The starting design is an antibody Fv that sits against a largely helical face of 2,4-dihydroxyhept-2-ene-1,7-dioic acid aldolase from Pseudomonadales. Every structure and outcome here is a prediction, and nothing has been measured.

Target sequence: MLTSHADVTTPDGARYLKRLCNHFAHKLPVELSEDRGVLRFDFGTCYLHADAAALHLKAEAADGEALARLQQVVVSHLDRFAWKEGQLPVEWR

Starting design: VH: QVQLQQSGPRLVRPSQTLSLTCAISGDSVSNSDVAWSWIRQSPSRGLEWLGRTLYSSTWKNYYAVSVKSRITVNPDTSRNQFTLQLNSVTPEDTALYYCAREGSPDDGPPIPLYWGQGTLVTVSS VL: QSALTQPASVSGSPGQSITISCTGTSSDSWVYDFVSWYQQHPDKAPKVLLYDNSKRPSGVSSRFSGSKSGNTASLTISGLQAEDQADYHCSSFVSLNKWVFGGGTKLTVL

The two are predicted to dock like this:
Amino acid sequence: MLTSHADVTTPDGARYLKRLCNHFAHKLPVELSEDRGVLRFDFGTCYLHADAAALHLKAEAADGEALARLQQVVVSHLDRFAWKEGQLPVEWR
Amino acid sequence: QVQLQQSGPRLVRPSQTLSLTCAISGDSVSNSDVAWSWIRQSPSRGLEWLGRTLYSSTWKNYYAVSVKSRITVNPDTSRNQFTLQLNSVTPEDTALYYCAREGSPDDGPPIPLYWGQGTLVTVSS
Amino acid sequence: QSALTQPASVSGSPGQSITISCTGTSSDSWVYDFVSWYQQHPDKAPKVLLYDNSKRPSGVSSRFSGSKSGNTASLTISGLQAEDQADYHCSSFVSLNKWVFGGGTKLTVL
């Protein structure tokens, strides 16, 4: 099981978390609370946590190809919801 | 009830600047919940999104890669309108130009829900 | 290289149902996850019928429905009427504040 993390600086992290979770809830298993979320794709799981300064992401997958796919899907959807801010910097580590 | 009224010349010579105006009624160009965009349509290219301006803490502009070097979209808060300037036009810029207000239903990606009437601009000698 | 492919034309008779397809080129179905559909009558601006694959804005008839399976989005028009004769466009909000449009489909009501 491979993992990676990203901290996305934004004042709107809770808003993006809610929109991401609500968007995927019709398509895959999702857990959503006020400041945390979980997206369970067939190829991996993404954990989300929002605070006042950032949206925190944790990606887990079985291998590097699945991890990269998970990262790409999550970030591309975040970009679509964050359209007013533009493309937010996301550094996976 | 939002309405978008376009104005501007219908004939532009190659190498000149195409300038169009979109006047807004029923909303403010500085409304931070929406964005203001230009979209064009031609037989050869179909519908083509060109760019947008929006106010979110500051004024922001986003442009399609294909026209990024030549395009400017400017808000005018005093006249409640926004403009398109497209520099160095060629006959390939001949198209029906629309302005639009992009809304965000369900807080999702922007959708051009309100459109102006369209302005056919011919670029020809 | 086109991002979205639509049939050039479709036809149907009043009262029938028809479906218009919109197919993306990427093998990853998540790339085309925000499809919108537009109706455009001659000499008129496009009008949004559907957004986010299947959602209708206020005022759009429930005769228009949408779905997406894999890389293919579909617009279905049930109970076809003469006034449905128009051009139909699909689009997707892909990345970096970019819209991609299909080539359009001319619907003829016979």

Binder residues carry the prefix VH or VL, unprefixed residues belong to the target, and numbering is sequential along each chain. In CDR-L1, VL Trp30 fills a hydrophobic patch around Phe24, Phe41 and Val73, while VL Asp33 and VL Phe34 meet His23 and His77. Several VL backbone groups hydrogen-bond to Arg80, and the VH loops gather around Trp83 and Lys84. This is the first working design, and a variant replaces it only by ranking better.

Q: What happens with VH G108D in CDR-H3, VL F34E in CDR-L1 and VL F93W in CDR-L3?

A: The variant ranks worse. VH Asp108 trades a backbone hydrogen bond to Trp83 for a salt bridge with Arg19. VL Glu34 pairs with Arg80 but gives up the ring's contacts with His23, His77 and Phe81, and VL Trp93 loses a backbone bond to Arg80. The new charge pairs apparently do not repay these losses.

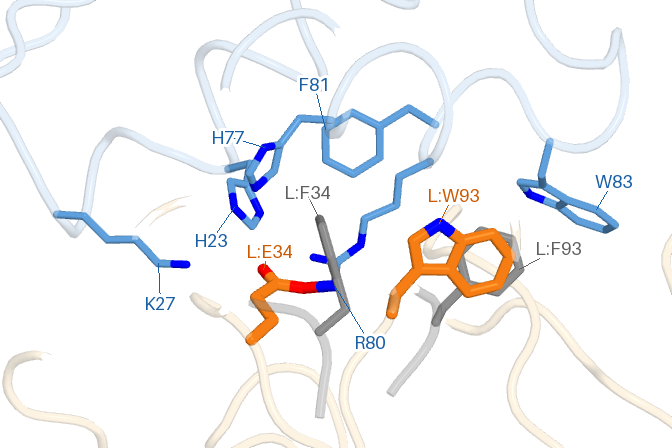
VL F34E and F93W near His23, His77, Arg80 and Trp83, with old side chains gray, new ones orange and target residues blue. Here and below, any dashes link polar atoms that lie close in one sampled model; the text counts only contacts that most of the models share.

Q: How does the design respond to VL W30V with VL F34D?

A: Predicted affinity is far lower. VL Trp30 spreads across Phe24, Lys27, Leu28, Phe41, Val73 and His77, whereas valine reaches only Val73. VL Asp34 forms a salt bridge with Arg80 but leaves the neighbouring rings. Removing both aromatics probably uncovers too much nonpolar surface.

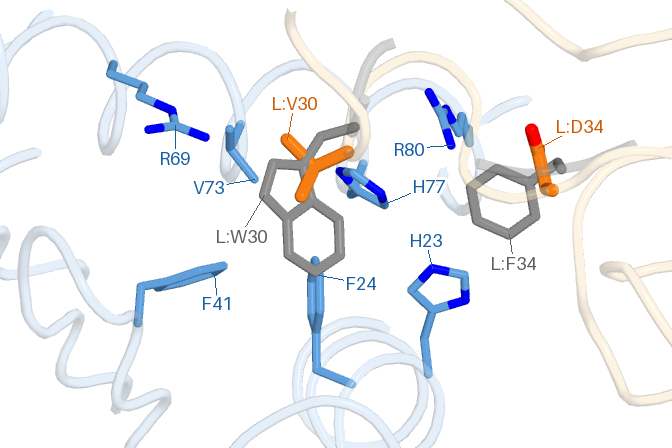
VL W30V and F34D with Phe24, Phe41, Val73 and Arg80.

Q: What about VH K60Y in CDR-H2, together with VL D28W and W30S?

A: This scores far below the working design. The mutations remove side chains that hydrogen-bond to the Lys84 backbone, pair with Arg69 and fill the hydrophobic patch, respectively. The variant cannot be placed reliably on the target, so there are no new contacts to interpret.

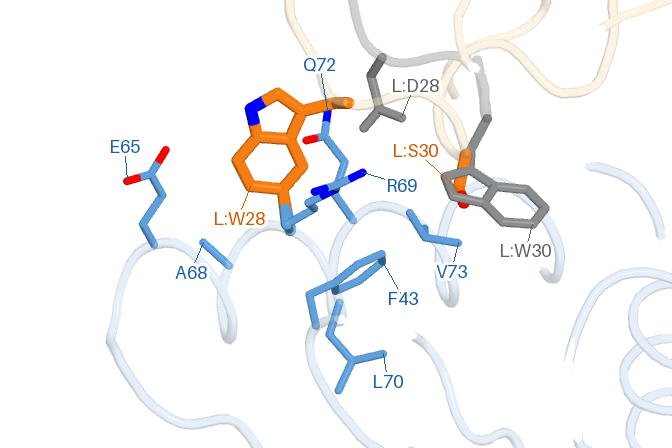
VL W30S and D28W with Phe43, Arg69 and Val73.

Q: What follows from VH S56K and K60L, both in CDR-H2?

A: Predicted affinity increases, and both mutations join the working design. VH Ser56 only grazes Lys84, but the longer lysine forms a salt bridge with Asp12 and lies against Glu85. VH Leu60 gives up the hydrogen bond to Lys84 and makes only light contact. The added reach plausibly outweighs both that loss and the like charge of nearby Arg15, though neither mutation is tested alone.

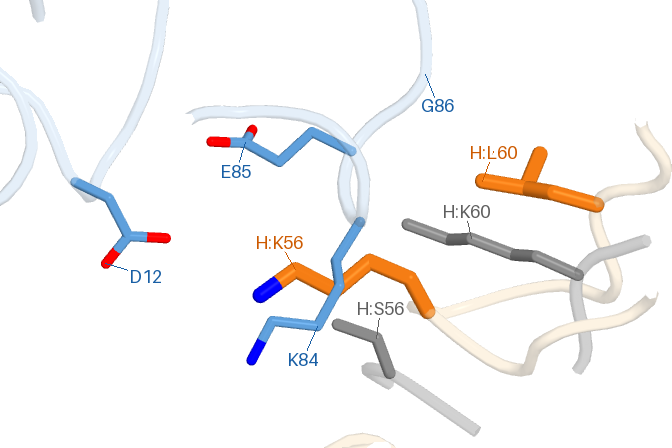
VH S56K and K60L beside Asp12, Lys84, Glu85 and Gly86.

Q: How do VH L60F and VL V31G fare together?

A: They come out far behind in the prediction. VH Phe60 gains packing against Gly86 and Gln87, but VL Gly31 loses the valine's backbone hydrogen bond to Arg80. Glycine has the same backbone groups, so the cause may be a looser CDR-L1.

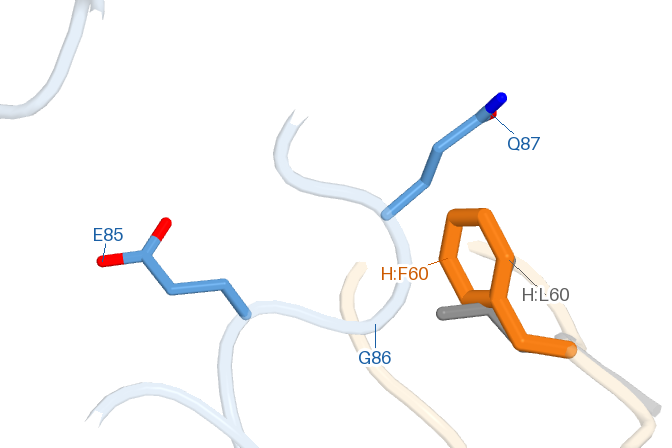
VH L60F near Glu85, Gly86 and Gln87, with the old binder laid onto the new pose.

Q: Suppose CDR-H1 takes VH D33W and A35F, while CDR-L2 takes VL D52S?

A: The result ranks far worse. VH Trp33 packs against Lys84, VH Phe35 meets Trp83 as alanine does, and VL Ser52 loses a faint touch on His23. In CDR-H3, VH Asp107 loses its salt bridge with Arg15 and VH Asp106 its backbone bond to Arg19, suggesting that the added bulk displaces this loop.

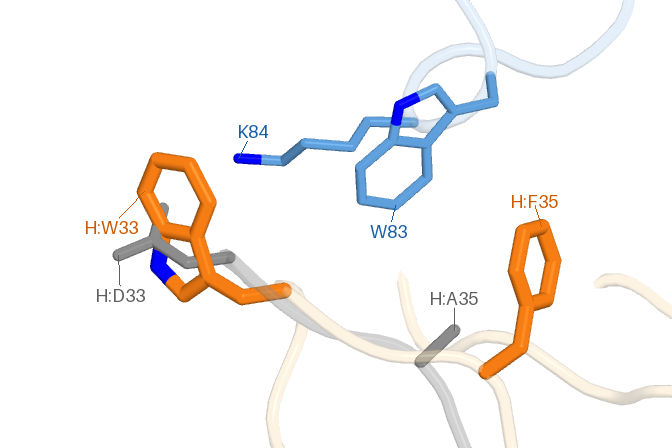
VH D33W and A35F beside Trp83 and Lys84.

Q: What is the effect of VH E102M in CDR-H3, with VL S29P and W30F?

A: Predicted affinity is higher, and all three are carried forward. VL Phe30 keeps the hydrophobic patch and the backbone bond to Arg80 while adding Phe43. VL Pro29 brushes Arg69 and may steady its loop, and VH Met102, like the glutamate, hardly meets Trp83. Salt bridges also form from VL Asp28 to Arg69 and from VH Asp33 to Lys84, although some packing on Trp83 goes. No single mutation can take the credit.

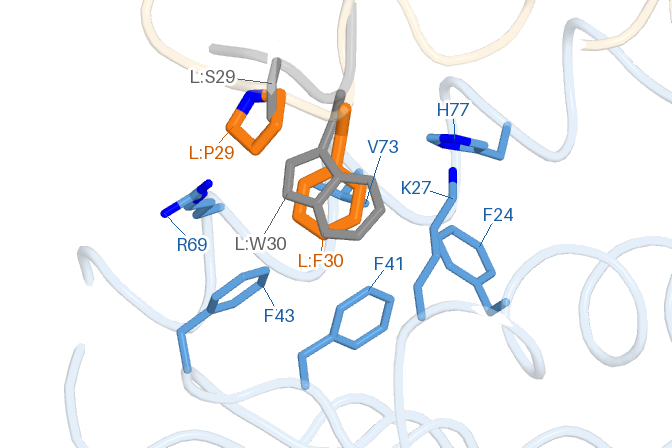
VL W30F and S29P with Phe24, Phe41, Phe43 and Arg69.

Q: What does adding hydroxyls through VL F30Y and F34Y do?

A: Predicted affinity decreases sharply. VL Tyr30 keeps the same contacts, while VL Tyr34 gains a hydrogen bond to His23 and loses His77. These small changes do not explain so large a drop, though burying a polar hydroxyl could be costly.

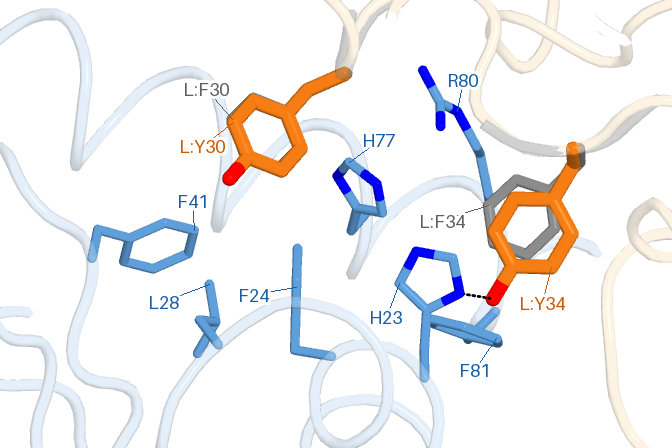
VL F30Y and F34Y among His23, Phe24, Phe41 and His77.

Q: Where does a variant with VH P109G, VL F34W and VL L96I land?

A: It scores far below the working design. VL Trp34 keeps the phenylalanine's partners, but VH Gly109 loses the proline's packing on Arg80 and Phe81, and VL Ile96 holds Gln87 without Trp83 or Gly86. CDR-H3 also loses bonds to Arg15, Arg19 and Trp83, perhaps because the loop shifts.

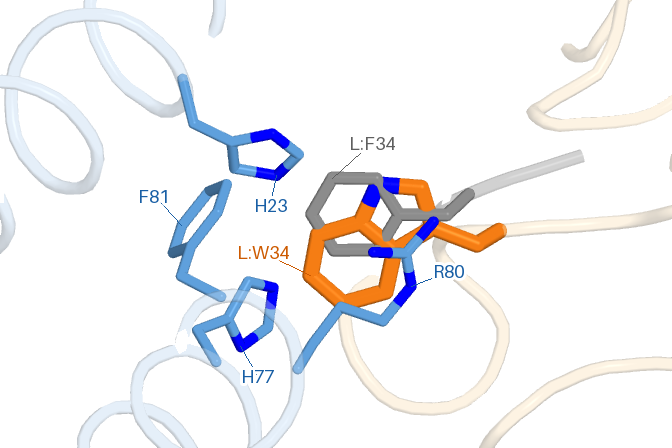
VL F34W with His23, His77, Arg80 and Phe81.

Q: And VH S32T in CDR-H1 with VL W99F in CDR-L3?

A: The ranking is about the same, so the working design stays. Serine and threonine both just skim Lys84, and neither ring at VL position 99 makes lasting target contact. Both sites appear peripheral.

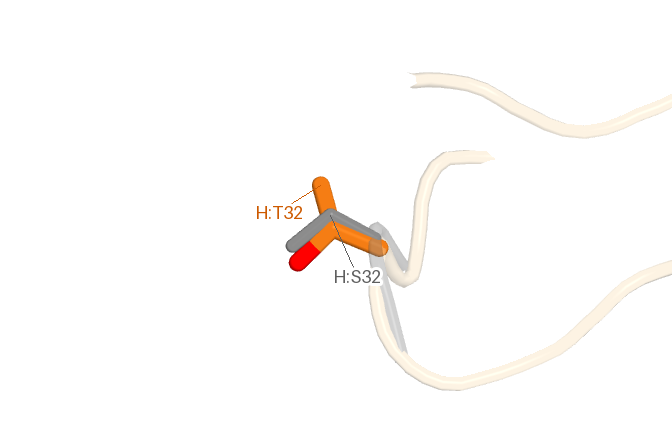
VH S32T, with no target residue close enough to be drawn.

Q: What comes of VH G108T, VL D33L and VL S95D?

A: The variant ranks far worse. Leucine cannot reproduce the hydrogen bonds from VL Asp33 to His23 and His77, or its salt bridge with Lys27. That is a plausible cause, but no trustworthy arrangement of the complex emerges, and replacing VH Gly108 near Trp83 or VL Ser95 near Arg80 may contribute.

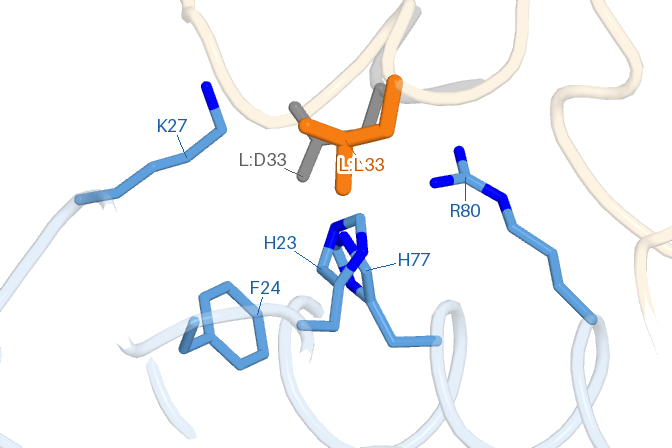
VL D33L near His23, Lys27 and His77.

Q: How does the combination of VH G108L, VH P109Q and VL F34Q compare?

A: Predicted affinity is essentially unchanged, and the mutations are not kept. VH Gln109 loses the proline's packing, but VH Leu108 now covers Arg19 and Phe81. VL Gln34 still lies against His23 and Phe81 and hydrogen-bonds to Arg80, while VH Asp107 takes over the backbone bond to Trp83. Gains seem to balance losses, so VL position 34 need not always be aromatic.

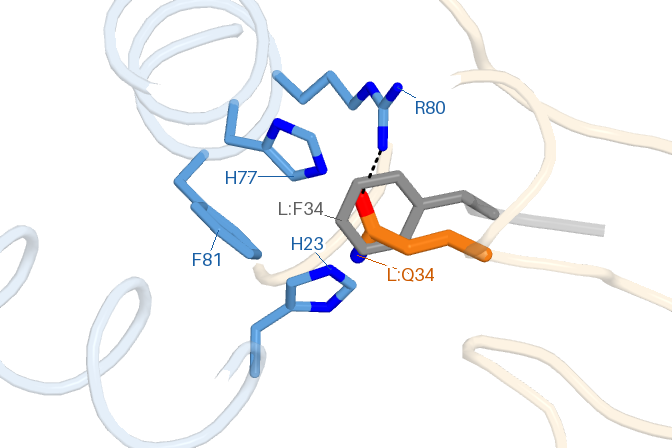
VL F34Q among His23, His77, Arg80 and Phe81.

Q: What if CDR-H3 receives VH G108Y and P110Y?

A: The pair comes out far behind in the prediction. VH Tyr108 rests on Phe81 but lacks the glycine's backbone bond to Trp83, and VH Tyr110 contacts Trp83 as proline does. Framework residue VH Tyr62 loses its hydrogen bond to Gln87. Two large rings may distort a loop shaped by glycine and proline.

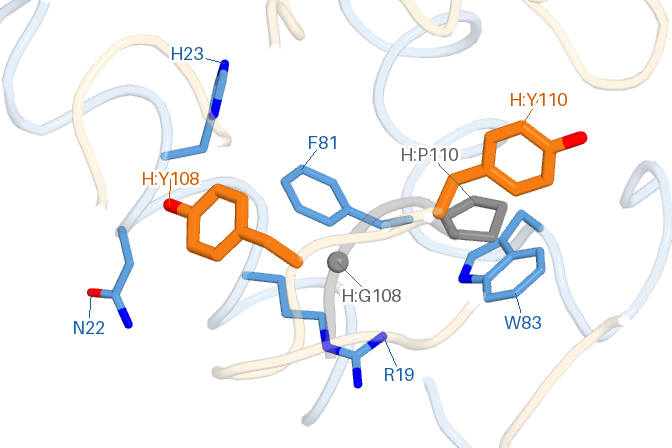
VH G108Y and P110Y near Arg19, Phe81 and Trp83.

Q: How do two acidic mutations, VH L60D and VL F93D, affect the design?

A: Predicted affinity is lower. VL Asp93 keeps its contacts with Arg80 and adds a salt bridge, but VL Phe30 loses its backbone bond to that arginine. VH Asp60 has no stable contact, and VH Lys56 leaves Glu85. The added charge pair may disturb the existing network.

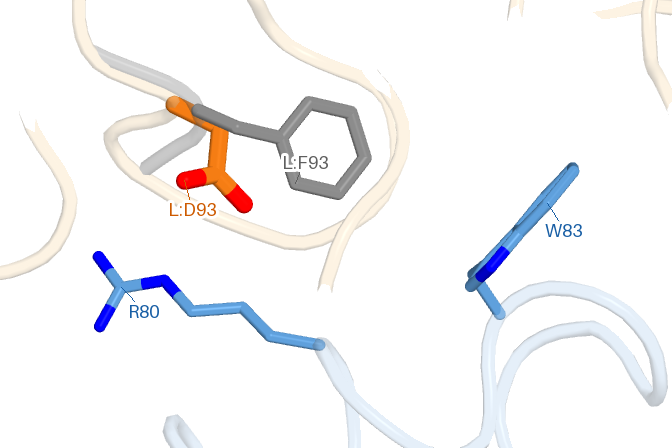
VL F93D beside Arg80 and Trp83.

Q: What results from making CDR-L3 more polar with VL F93Q, V94Q and L96N?

A: This ranks worse. VL Gln93 keeps its backbone bond to Arg80 but not the packing, and VL Gln94 loses its own bond there. VL Asn96 gains Asp79 while releasing Gly86 and Gln87. The original nonpolar set appears to seat this loop better.

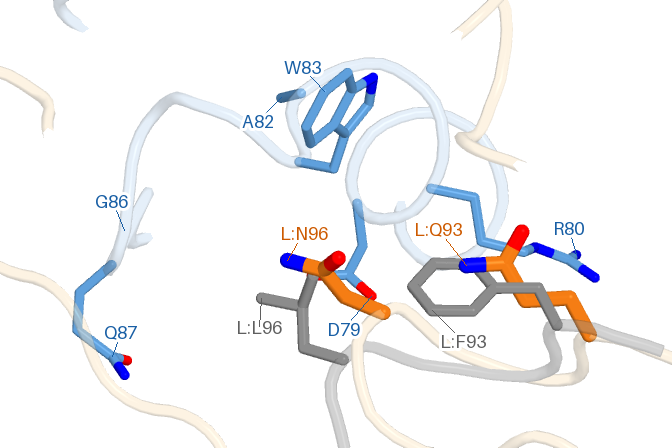
VL L96N and F93Q with Asp79, Arg80, Trp83 and Gln87.

Q: How does VL F30W do alongside VL F93W and V94P?

A: It scores below the working design. VL Trp30 still covers the hydrophobic patch and VL Trp93 keeps its contacts, but backbone bonds to Arg80 vanish at VL positions 30, 31 and 94. Weakening that network is a likely cause.

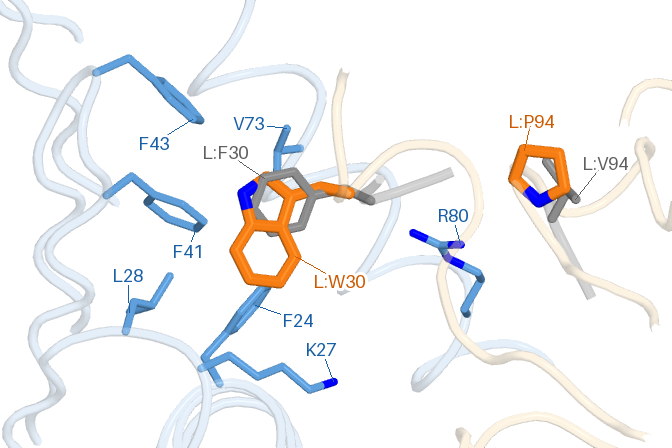
VL F30W and V94P with Phe24, Phe41, Val73 and Arg80.

Q: What if VL F30W is paired instead with VH V34Y in CDR-H1?

A: The prediction is about level, and the working design stays. VH Tyr34, like valine, only brushes Trp83. VL Trp30 exchanges Phe43 for Lys27 and Leu28 and here keeps its bond to Arg80. Either ring seems to suit the patch, which cautions against crediting the earlier gain to VL W30F alone.

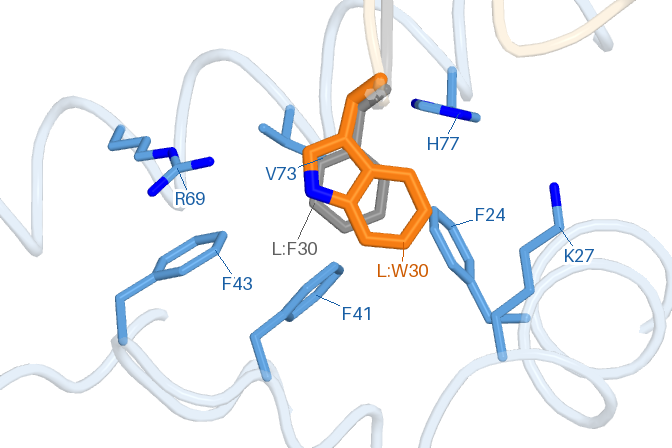
VL F30W among Phe24, Lys27, Phe41 and Phe43.

Q: What do VH L60N, VH G108D and VL F34E produce?

A: Predicted affinity decreases. Both acids form salt bridges with Arg19, and VH Asp108 keeps the backbone bond to Trp83, while VH Asn60 makes no lasting contact. However, VL Glu34 holds His23 without His77, Arg80 or Phe81, and VL Asp33 switches its salt bridge from Lys27 to Arg80. Again, charge pairs seem a poor exchange for packing.

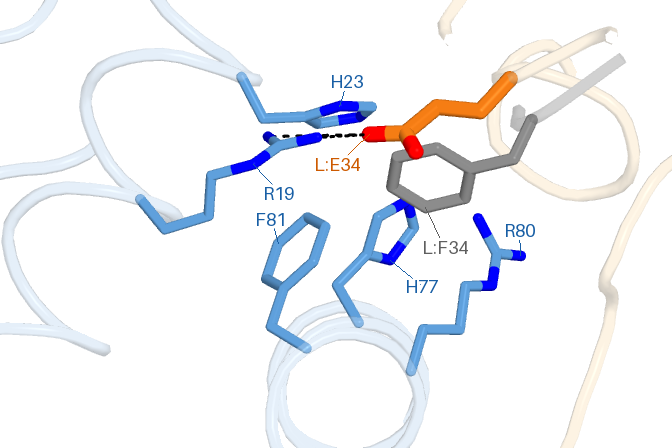
VL F34E with Arg19, His23, His77, Arg80 and Phe81.

The best design overall carries VH S56K, K60L and E102M with VL S29P and W30F. It ranks far better than the start, and its interface is predicted with confidence.

Final design: VH: QVQLQQSGPRLVRPSQTLSLTCAISGDSVSNSDVAWSWIRQSPSRGLEWLGRTLYKSTWLNYYAVSVKSRITVNPDTSRNQFTLQLNSVTPEDTALYYCARMGSPDDGPPIPLYWGQGTLVTVSS VL: QSALTQPASVSGSPGQSITISCTGTSSDPFVYDFVSWYQQHPDKAPKVLLYDNSKRPSGVSSRFSGSKSGNTASLTISGLQAEDQADYHCSSFVSLNKWVFGGGTKLTVL

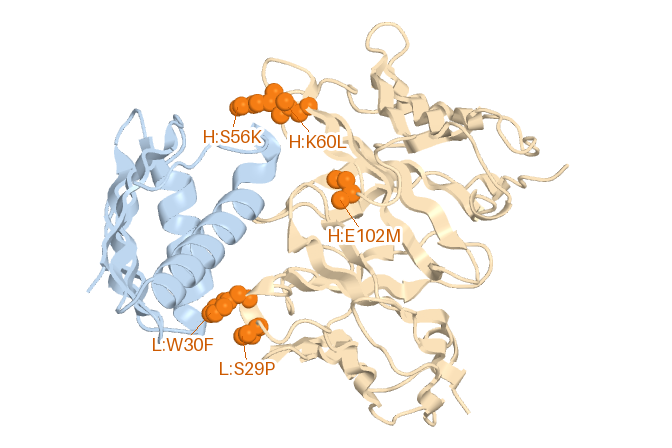
The final complex, with the target pale blue, the binder pale orange and side chains that differ from the start as orange spheres.

Against this target, the predictions favor a nonpolar aromatic, phenylalanine or tryptophan, at VL position 30 to cover Phe24, Phe41 and Val73. They favor VL Asp33 for His23, Lys27 and His77, and VL Phe34 against His23, His77, Arg80 and Phe81, although glutamine is tolerated there alongside CDR-H3 changes. Arg80 is best held by backbone hydrogen bonds from VL positions 30, 31, 93 and 94, with VL Leu96 packing nearby on Trp83. On the VH side, they favor Asp107 facing the target's Arg15, VH Asp33 facing Lys84, and VH Lys56 reaching Glu85 in company with VH Leu60. The compact run of VH Gly108, VH Pro109 and VH Pro110 fits Phe81 and Trp83.

Because the mutations come in groups, what to avoid is inferred. The predictions disfavor small residues at VL position 30, tyrosines at both VL 30 and 34, glycine at VL 31, paired bulky rings in CDR-H1 or CDR-H3, and acids that gain a salt bridge at the expense of existing packing or hydrogen bonds.